Interviewer: How does a small protein grip a site where positively charged side chains sit beside exposed hydrophobic residues and glycine-containing loops? That is the problem precorrin-2 dehydrogenase from Lactobacillales poses for a 74-residue minibinder.

The target sequence is: MKNPYPVVLNLANRPVLVVGGGRIAARKIQALLEANAKVTVISPSLSRKIDPKKVHWISREYLSNDLTGYSLIFAATGDLLVNRQVTEDAQDNQWVNDISNKYDSNFFNVAVVRHEDYVIGISTTGKSPSAAKKLKERIQAWLVKGN

The starting binder is: PSDALTPEQRARLEAALAEAAELFEFTKDDAGDFDDDDAANLLRFARHKLGGLPEDDSQEVLDAVAEVFREVMR

Predicted complex (target, then binder):
């Protein structure tokens, strides 16, 4: 991604689709629920890490028409072919993150440090997730020690 | 120790799982309650990234995946 445009989204009560219900999906679902999004999960099964009372669970496999009505979509299955199918089914007005393939995604999450009223996003624009994570940890440690 | 993976397969799996841990933001705590579904998903990811991995999801293969993942997450 050559010229990324960083944003802060208000997801409160907004519909978000997550395709996948395993451990990979659970991290995204937890973060979305913390942002007060209305989360729909399409997956044959749900990980124990996902509270079925907090999401709208559609217990089946993904179908190509499932993206209708969503602007923000996460392809978060362990099946890379399904994740690619989600990105291929998406229309121009839809933001899709294939968690398994940054090159098929038109948006990314960033590493986040939360401190007081601040949110600090850290991104290497997909070049080095490990470097972003290391910088996040250094910033967190610095904030604890100095502040 | 499992005989389900050759040394070359283990090395490929280590590389793929290190990438997966980074990409999916897995933590040390994730390694603590890793189950067979998790192992199968990571094996599927690794097969896509790197060839030469076992084609079956036998318990022996899944146990080896879980073992390698725990080593990667230490």
């Amino acid at each position: 991604m050559k010229n990324p445009y960083p944003v802060v989204l208000n997801l409160a009560n907004r519909p978000v689709l997550v395709v996948g219900g395993g451990r990979i999906a659970a991290r995204k679902i937890q973060a979305l629920l913390e942002a007060n999004a209305k989360v729909t999960v399409i997956s044959p099964s749900l990980s124990r890490k996902i509270d079925p009372k907090k999401v709208h669970w559609i217990s089946r496999e993904y179908l190509s028409n499932d993206l209708t009505g969503y602007s923000l979509i996460f392809a978060a299955t362990g099946d890379l072919l399904v994740n690619r199918q989600v990105t291929e089914d998406a229309q121009d007005n839809q933001w899709v993150n294939d968690i398994s393939n940054k090159y098929d995604s038109n948006f990314f999450n960033v590493a986040v440090v939360r401190h007081e009223d601040y949110v600090i996003g850290i991104s290497t624009t997909g070049k080095s997730p490990s470097a972003a994570k290391k910088l996040k940890e250094r910033i967190q440690a610095w904030l604890v020690k100095g502040n | 120790p499992s005989d389900a993976l050759t040394p070359e397969q283990r090395a490929r799996l280590e590389a793929a799982l290190a990438e997966a841990a980074e990409l999916f933001e897995f933590t040390k705590d994730d390694a603590g309650d890793f189950d067979d579904d998790d192992a199968a998903n990571l094996l599927r990811f690794a097969r896509h990234k790197l060839g030469g991995l076992p084609e079956d999801d036998s318990q022996e293969v899944l146990d080896a995946v879980a073992e390698v993942f725990r080593e990667v997450m230490r």

Designer: It has to cover nonpolar surface while finding partners for the polar groups it buries, and the starting design has no reliably predicted way of docking. All structures and binding effects here are computed, so experiments might disagree.

Interviewer: We compare each variant with the best design so far, the incumbent. What does N41E do?

Designer: It brings a large predicted gain and becomes the incumbent. Glu41, in the binder's second helix, rests against target Gly22 and Ile24 and hydrogen-bonds to the backbone of Arg23 and Ile24. A target helix begins there, and the free NH groups at the start of a helix suit a carboxylate, which probably explains the gain.

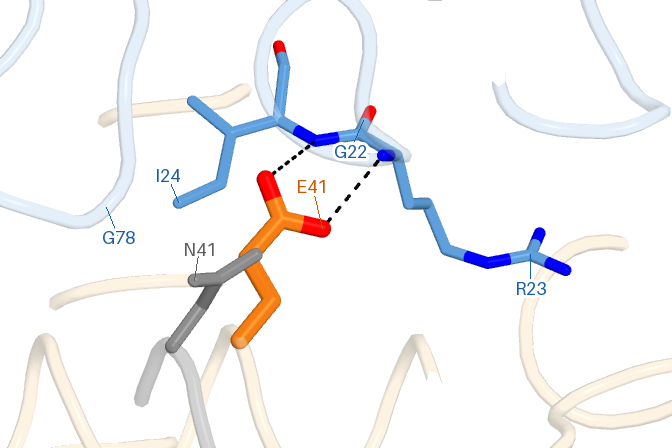
N41E is shown with the old side chain gray, the new one orange, and target Gly22, Arg23, Ile24 and Gly78 blue. Dashes in these pictures mark polar contacts in a single prediction; a bond that most other predictions lack is treated as absent in the text.

Interviewer: What about E25D/D33L/E41L?

Designer: Predicted binding is much weaker, with no dependable placement. Leucine cannot make Glu41's hydrogen bonds, or the salt bridges from binder loop residue Asp33 to target Arg23 and Lys49. Binder Glu25, whose backbone bonds to target Arg27, also gets shorter. Any of these could contribute.

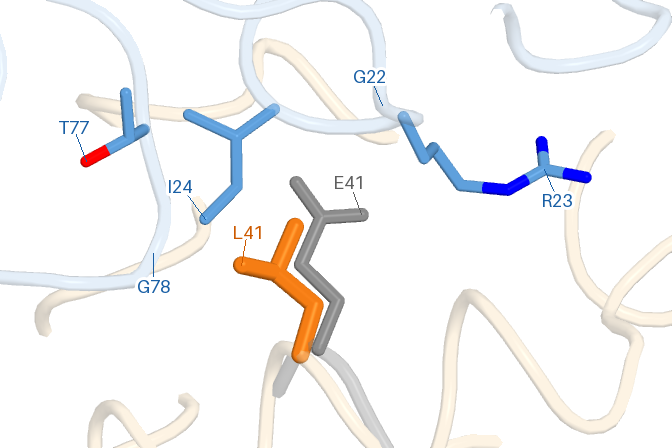
E41L is laid onto the earlier design's pose, near target Gly22, Arg23 and Ile24.

Interviewer: And F26W/D37E/H48Q?

Designer: The modelled interaction gets stronger, and all three replacements join Glu41 in the incumbent. In the second helix, His48 lies against target Asp79, Leu80 and Leu81; Gln48 gives up Leu81 but adds hydrogen bonds to Asp79 and the Leu80 backbone. The binder's loop residue Trp26 covers target Arg23 and Ile24 as phenylalanine does, while its Glu37 just grazes target Ser45.

Binder Gly32, Phe34 and Phe69 also pick up contacts with target Arg23, while Asp30 and Asp33 lose their salt bridges to it. No single replacement can take the credit.

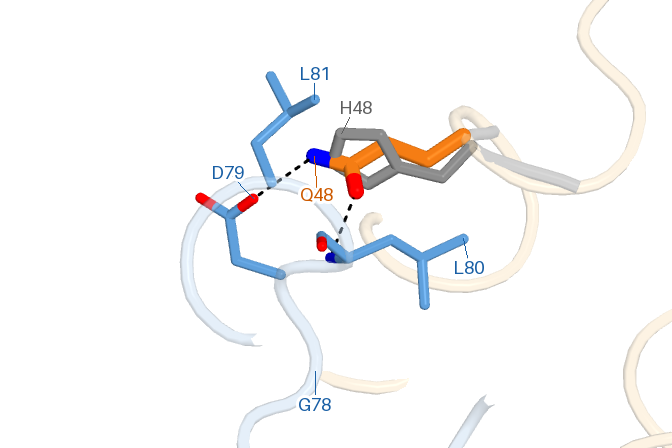
H48Q appears beside target Gly78, Asp79, Leu80 and Leu81.

Interviewer: How does L23I fare?

Designer: Computed binding goes down sharply. Either side chain, in the binder's first helix, only brushes target Ile99 and Ser100, so the contacts don't explain it. Isoleucine branches close to the backbone and may disturb the helix or its packing.

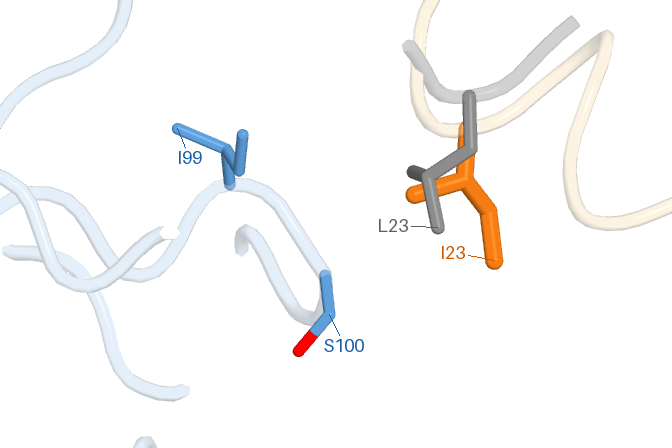
L23I is shown with target Ile99 and Ser100.

Interviewer: What happens with L23T/D29Q/R44Y?

Designer: That is a predicted loss. Binder Thr23 meets target Ser100, and Tyr44, in the second helix, keeps arginine's contact with target Asp79, hydrogen-bonds to it and reaches Gly78. However, the binder's Gln29 loses a faint contact with target Lys49, and hydrogen bonds from binder Phe45 to target Gly78 and binder Gln48 to target Asp79 disappear. The new contacts may not repay those losses.

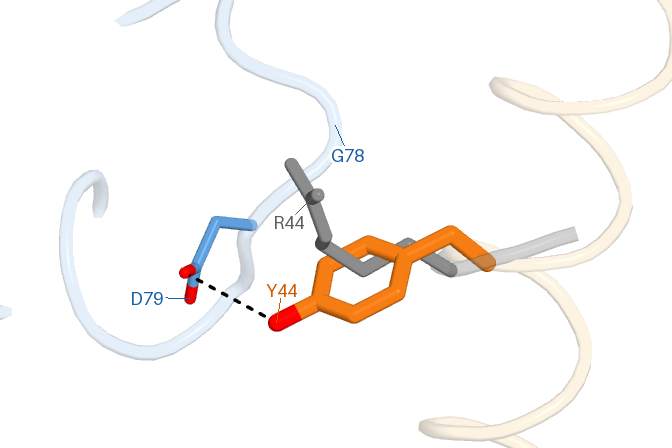
R44Y appears beside target Gly78 and Asp79.

Interviewer: And D29S by itself?

Designer: It is predicted to impair binding. Asp29, in the binder's loop, only skims target Lys49, and serine has no lasting contact. Both serine and the earlier glutamine remove a negative charge near a basic surface, so longer-range attraction may matter.

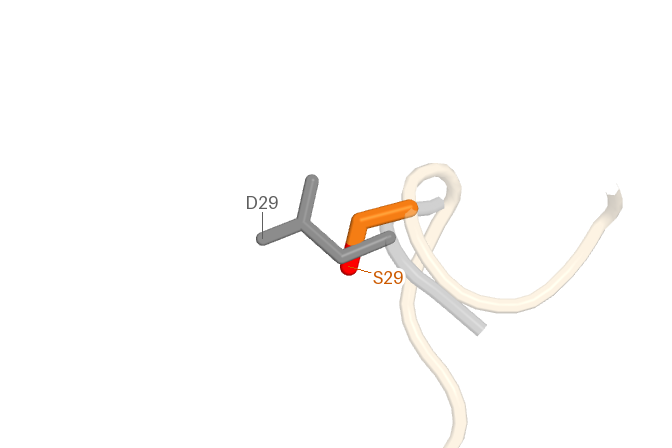
D29S is shown with no target residue close enough to draw.

Interviewer: What does E22Y do?

Designer: The modelled interaction gets weaker. Glu22, in the binder's first helix, hardly reaches target Pro129 and Ser130, whereas tyrosine settles against Pro129. That added contact may be worth less than the lost charge.

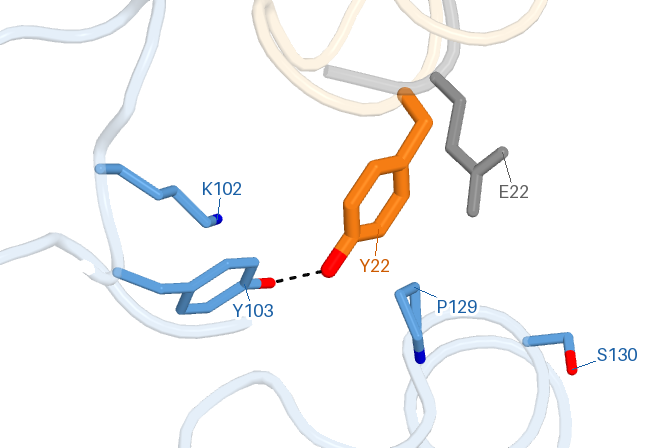
E22Y is shown among target Lys102, Tyr103, Pro129 and Ser130.

Interviewer: How about F24H/L42S/F69Y?

Designer: The predicted loss is large, and the docking becomes uncertain. In the incumbent, Phe24 lies against target Ile24, Ile99 and Ser100, Leu42 against target Ile24, and Phe69 against target Arg23. Each comes from a different binder helix, so making them all more polar could harm both the interface and the binder's core.

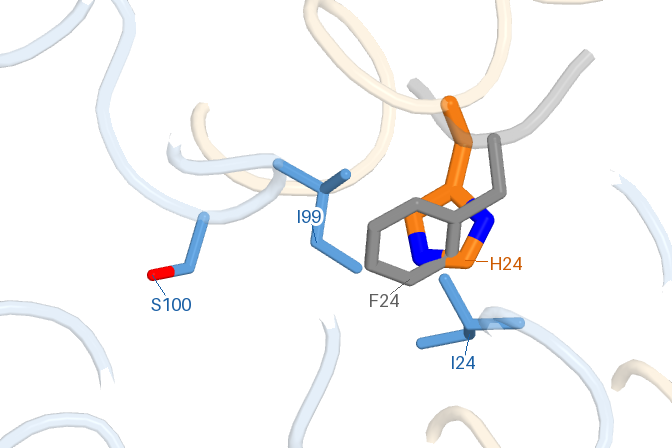
F24H appears with target Ile24, Ile99 and Ser100.

Interviewer: What comes of E41H?

Designer: Computed binding drops steeply, and no convincing complex remains. This variant isolates binder Glu41, with its hydrogen bonds to the backbone of target Arg23 and Ile24. A mostly neutral ring apparently cannot stand in for that carboxylate, any more than the original asparagine can.

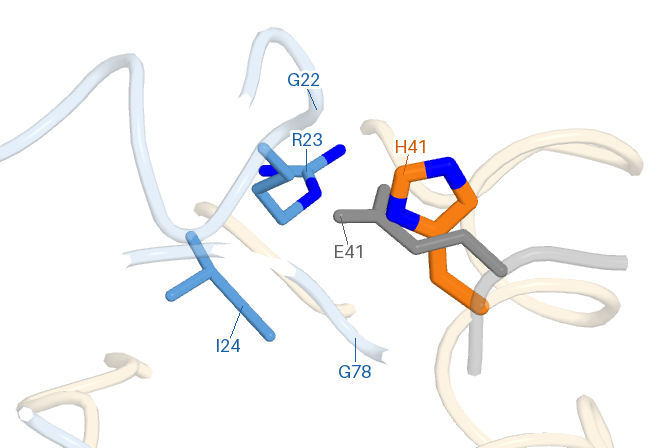
E41H is shown beside target Gly22, Arg23, Ile24 and Gly78.

Interviewer: And E22L/D38P/F45L?

Designer: Predicted binding is far weaker, without a trustworthy placement. The binder loses Glu22's charge and Asp38's salt bridge to target Arg23, and proline may distort its second helix. It also loses the Phe45 ring, which lies on target Ile24 and Leu80 while its backbone bonds to that of Gly78. These effects cannot be separated here.

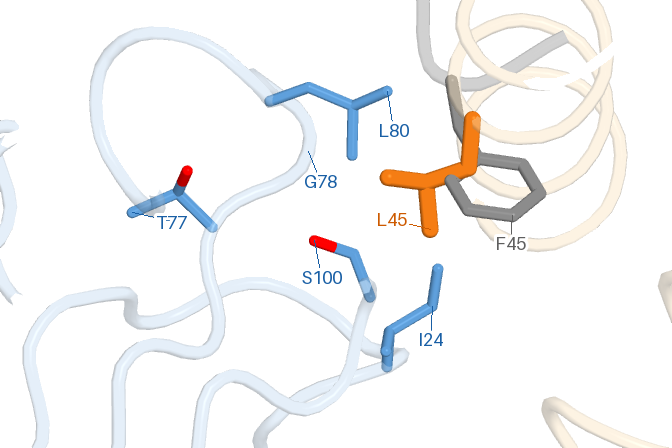
F45L appears near target Ile24, Gly78 and Leu80.

Interviewer: What about G32V?

Designer: Computed binding goes down. This binder loop position keeps its backbone hydrogen bonds to target Arg23 and Lys49, though binder Phe69 loses touch with Arg23. Perhaps the loop prefers a shape that glycine adopts more easily.

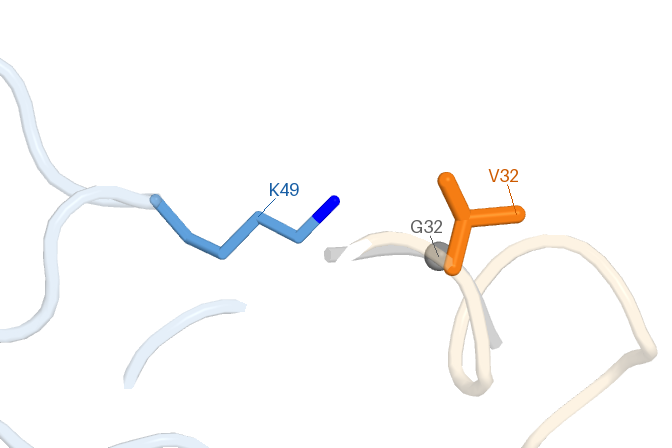
G32V is shown with target Lys49.

Interviewer: How does E25W turn out?

Designer: It is predicted to impair binding greatly. Tryptophan keeps the binder loop's backbone bond to target Arg27 and reaches Val110 and Ala111, but gives up glutamate's salt bridge to target Lys102. Binder Gly32 and Phe34 also let go of target Arg23, although new salt bridges form elsewhere. The lost charge pair and altered loop contacts plausibly outweigh the extra nonpolar contact.

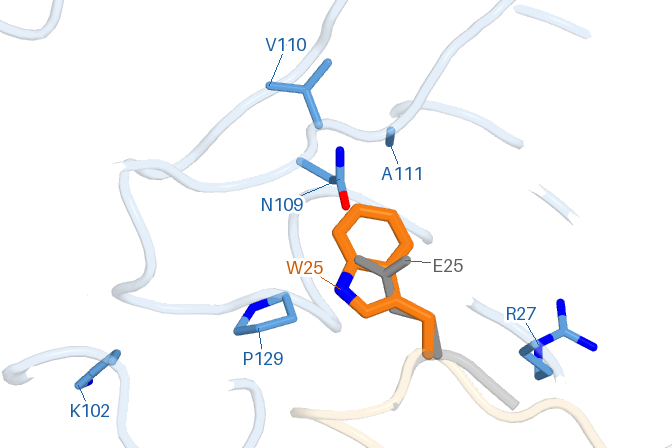
E25W appears among target Arg27, Lys102, Val110 and Ala111.

Interviewer: What happens with D35E/F45I/Q48T?

Designer: The modelled interaction gets much weaker, and the binder's position is unresolved. Its loop residue Asp35 has only a glancing contact with target Arg48, but its Phe45 and Gln48 hold the target stretch from Gly78 to Leu80. Shorter, branched side chains may fall short and suit the helix poorly, though neither replacement is isolated.

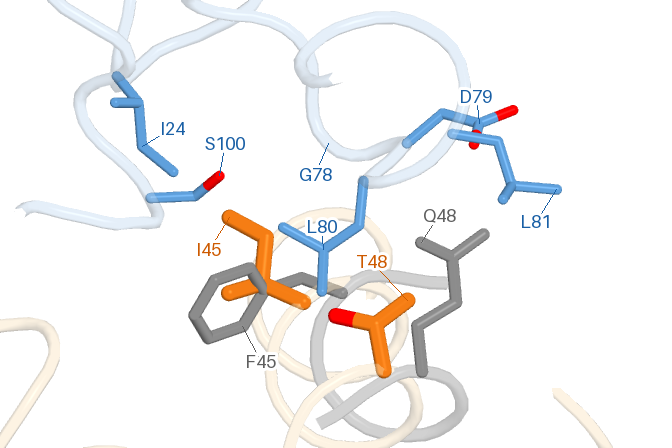
F45I/Q48T is shown with target Ile24, Gly78, Asp79 and Leu80.

Interviewer: And D38G?

Designer: That gives a large predicted loss. Binder Asp38 sits against target Arg23 and forms a salt bridge, whereas glycine scarcely reaches it. Despite some new contacts elsewhere, binder Leu42 and Phe45 come away from target Ile24, suggesting that glycine loosens the second helix as well as removing a charge.

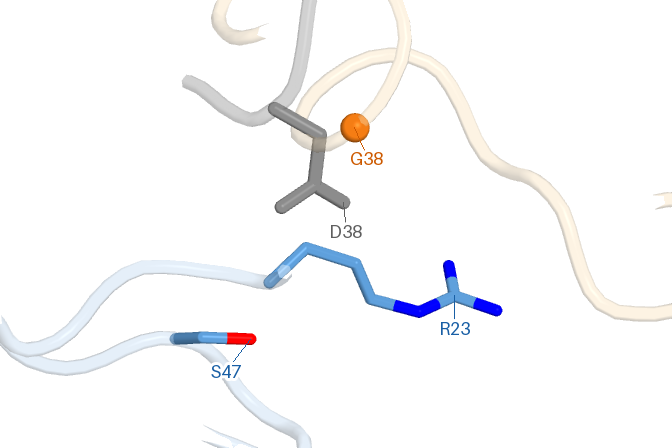
D38G appears beside target Arg23 and Ser47.

Interviewer: What does D38W/E41F/K49H do?

Designer: Computed binding falls a long way, leaving no credible docking. Binder Lys49 is marginal, just grazing target Leu80 and Ser100. The likelier cause is the exchange of both acids that engage target Arg23 for bulky rings, consistent with the single replacements at binder positions 38 and 41.

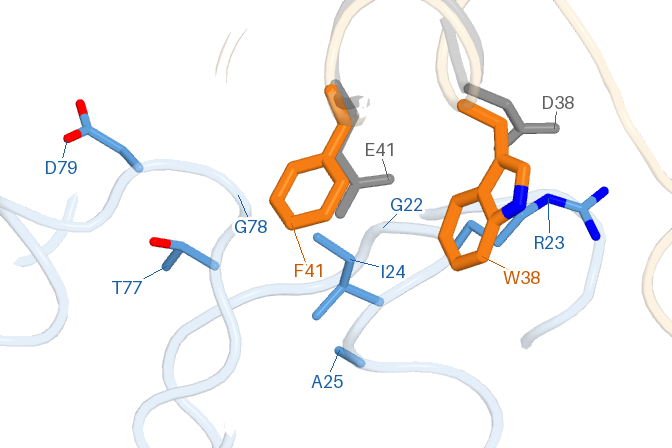
D38W/E41F is laid onto the earlier design's pose, near target Gly22, Arg23, Ile24 and Gly78.

Interviewer: How about W26Q/F34Q/E41W?

Designer: Predicted binding is much weaker, with no clear bound arrangement. The binder's loop loses the rings of Trp26 and Phe34, which both lie against target Arg23. Tryptophan at binder position 41 also cannot accept glutamate's hydrogen bonds, so the cost of the loop changes alone is unknown.

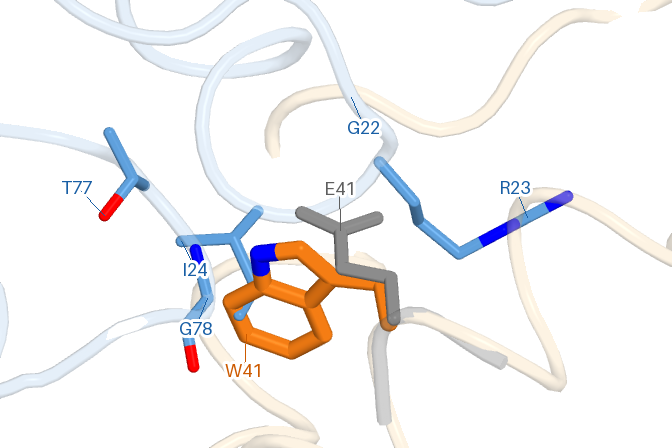
E41W is laid onto the earlier design's pose, beside target Gly22, Arg23 and Ile24.

Interviewer: And F24E?

Designer: The predicted loss is large, and the binder shifts on the target. Phe24, in its first helix, covers target Ile24, Ile99 and Ser100, while glutamate merely brushes target Asn109. Some contacts form along the second helix, but binder Asp30, Gly32 and Phe34 lose theirs with target Arg23. A charge is probably too costly to bury against those isoleucines.

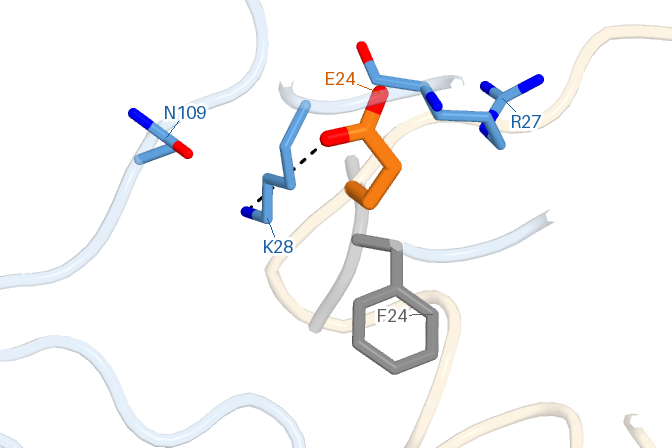
F24E is shown with the old binder laid onto the new pose, near target Arg27, Lys28 and Asn109.

Interviewer: Which design is best overall?

Designer: The incumbent carrying F26W/D37E/N41E/H48Q. Its predicted binding is far stronger than the starting design's, and its interface is modelled with confidence.

Its sequence is: PSDALTPEQRARLEAALAEAAELFEWTKDDAGDFDDEDAAELLRFARQKLGGLPEDDSQEVLDAVAEVFREVMR

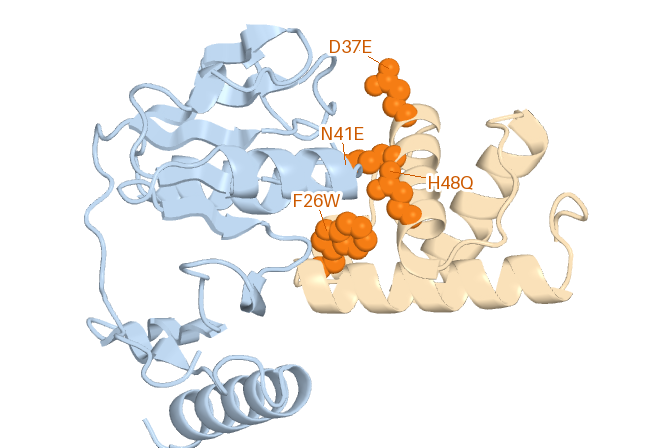
The whole final complex shows the target in pale blue, the binder in pale orange, and the F26W/D37E/N41E/H48Q side chains as orange spheres.

Interviewer: So what does this target want from a binder?

Designer: Most clearly, the predictions favor glutamate at binder position 41, facing the backbone of target Arg23 and Ile24. They also favor acids at binder positions 38 and 25, paired with target Arg23 and Lys102, and a nonpolar ring at binder position 24 against target Ile24 and Ile99.

With less certainty, since the evidence comes from combined replacements, they favor binder Trp26, Phe34, Leu42, Phe45 and Phe69 around target Arg23 and Ile24, and binder Gln48 hydrogen-bonding to target Asp79 and Leu80.

The binder's Glu22, Leu23 and Asp29 are worth keeping despite their sparse contacts, as is Gly32 in its loop. The predictions argue against trading acids for bulk, putting charge on the hydrophobic patch, or placing glycine, proline or side chains branched near the backbone at the helical positions tried.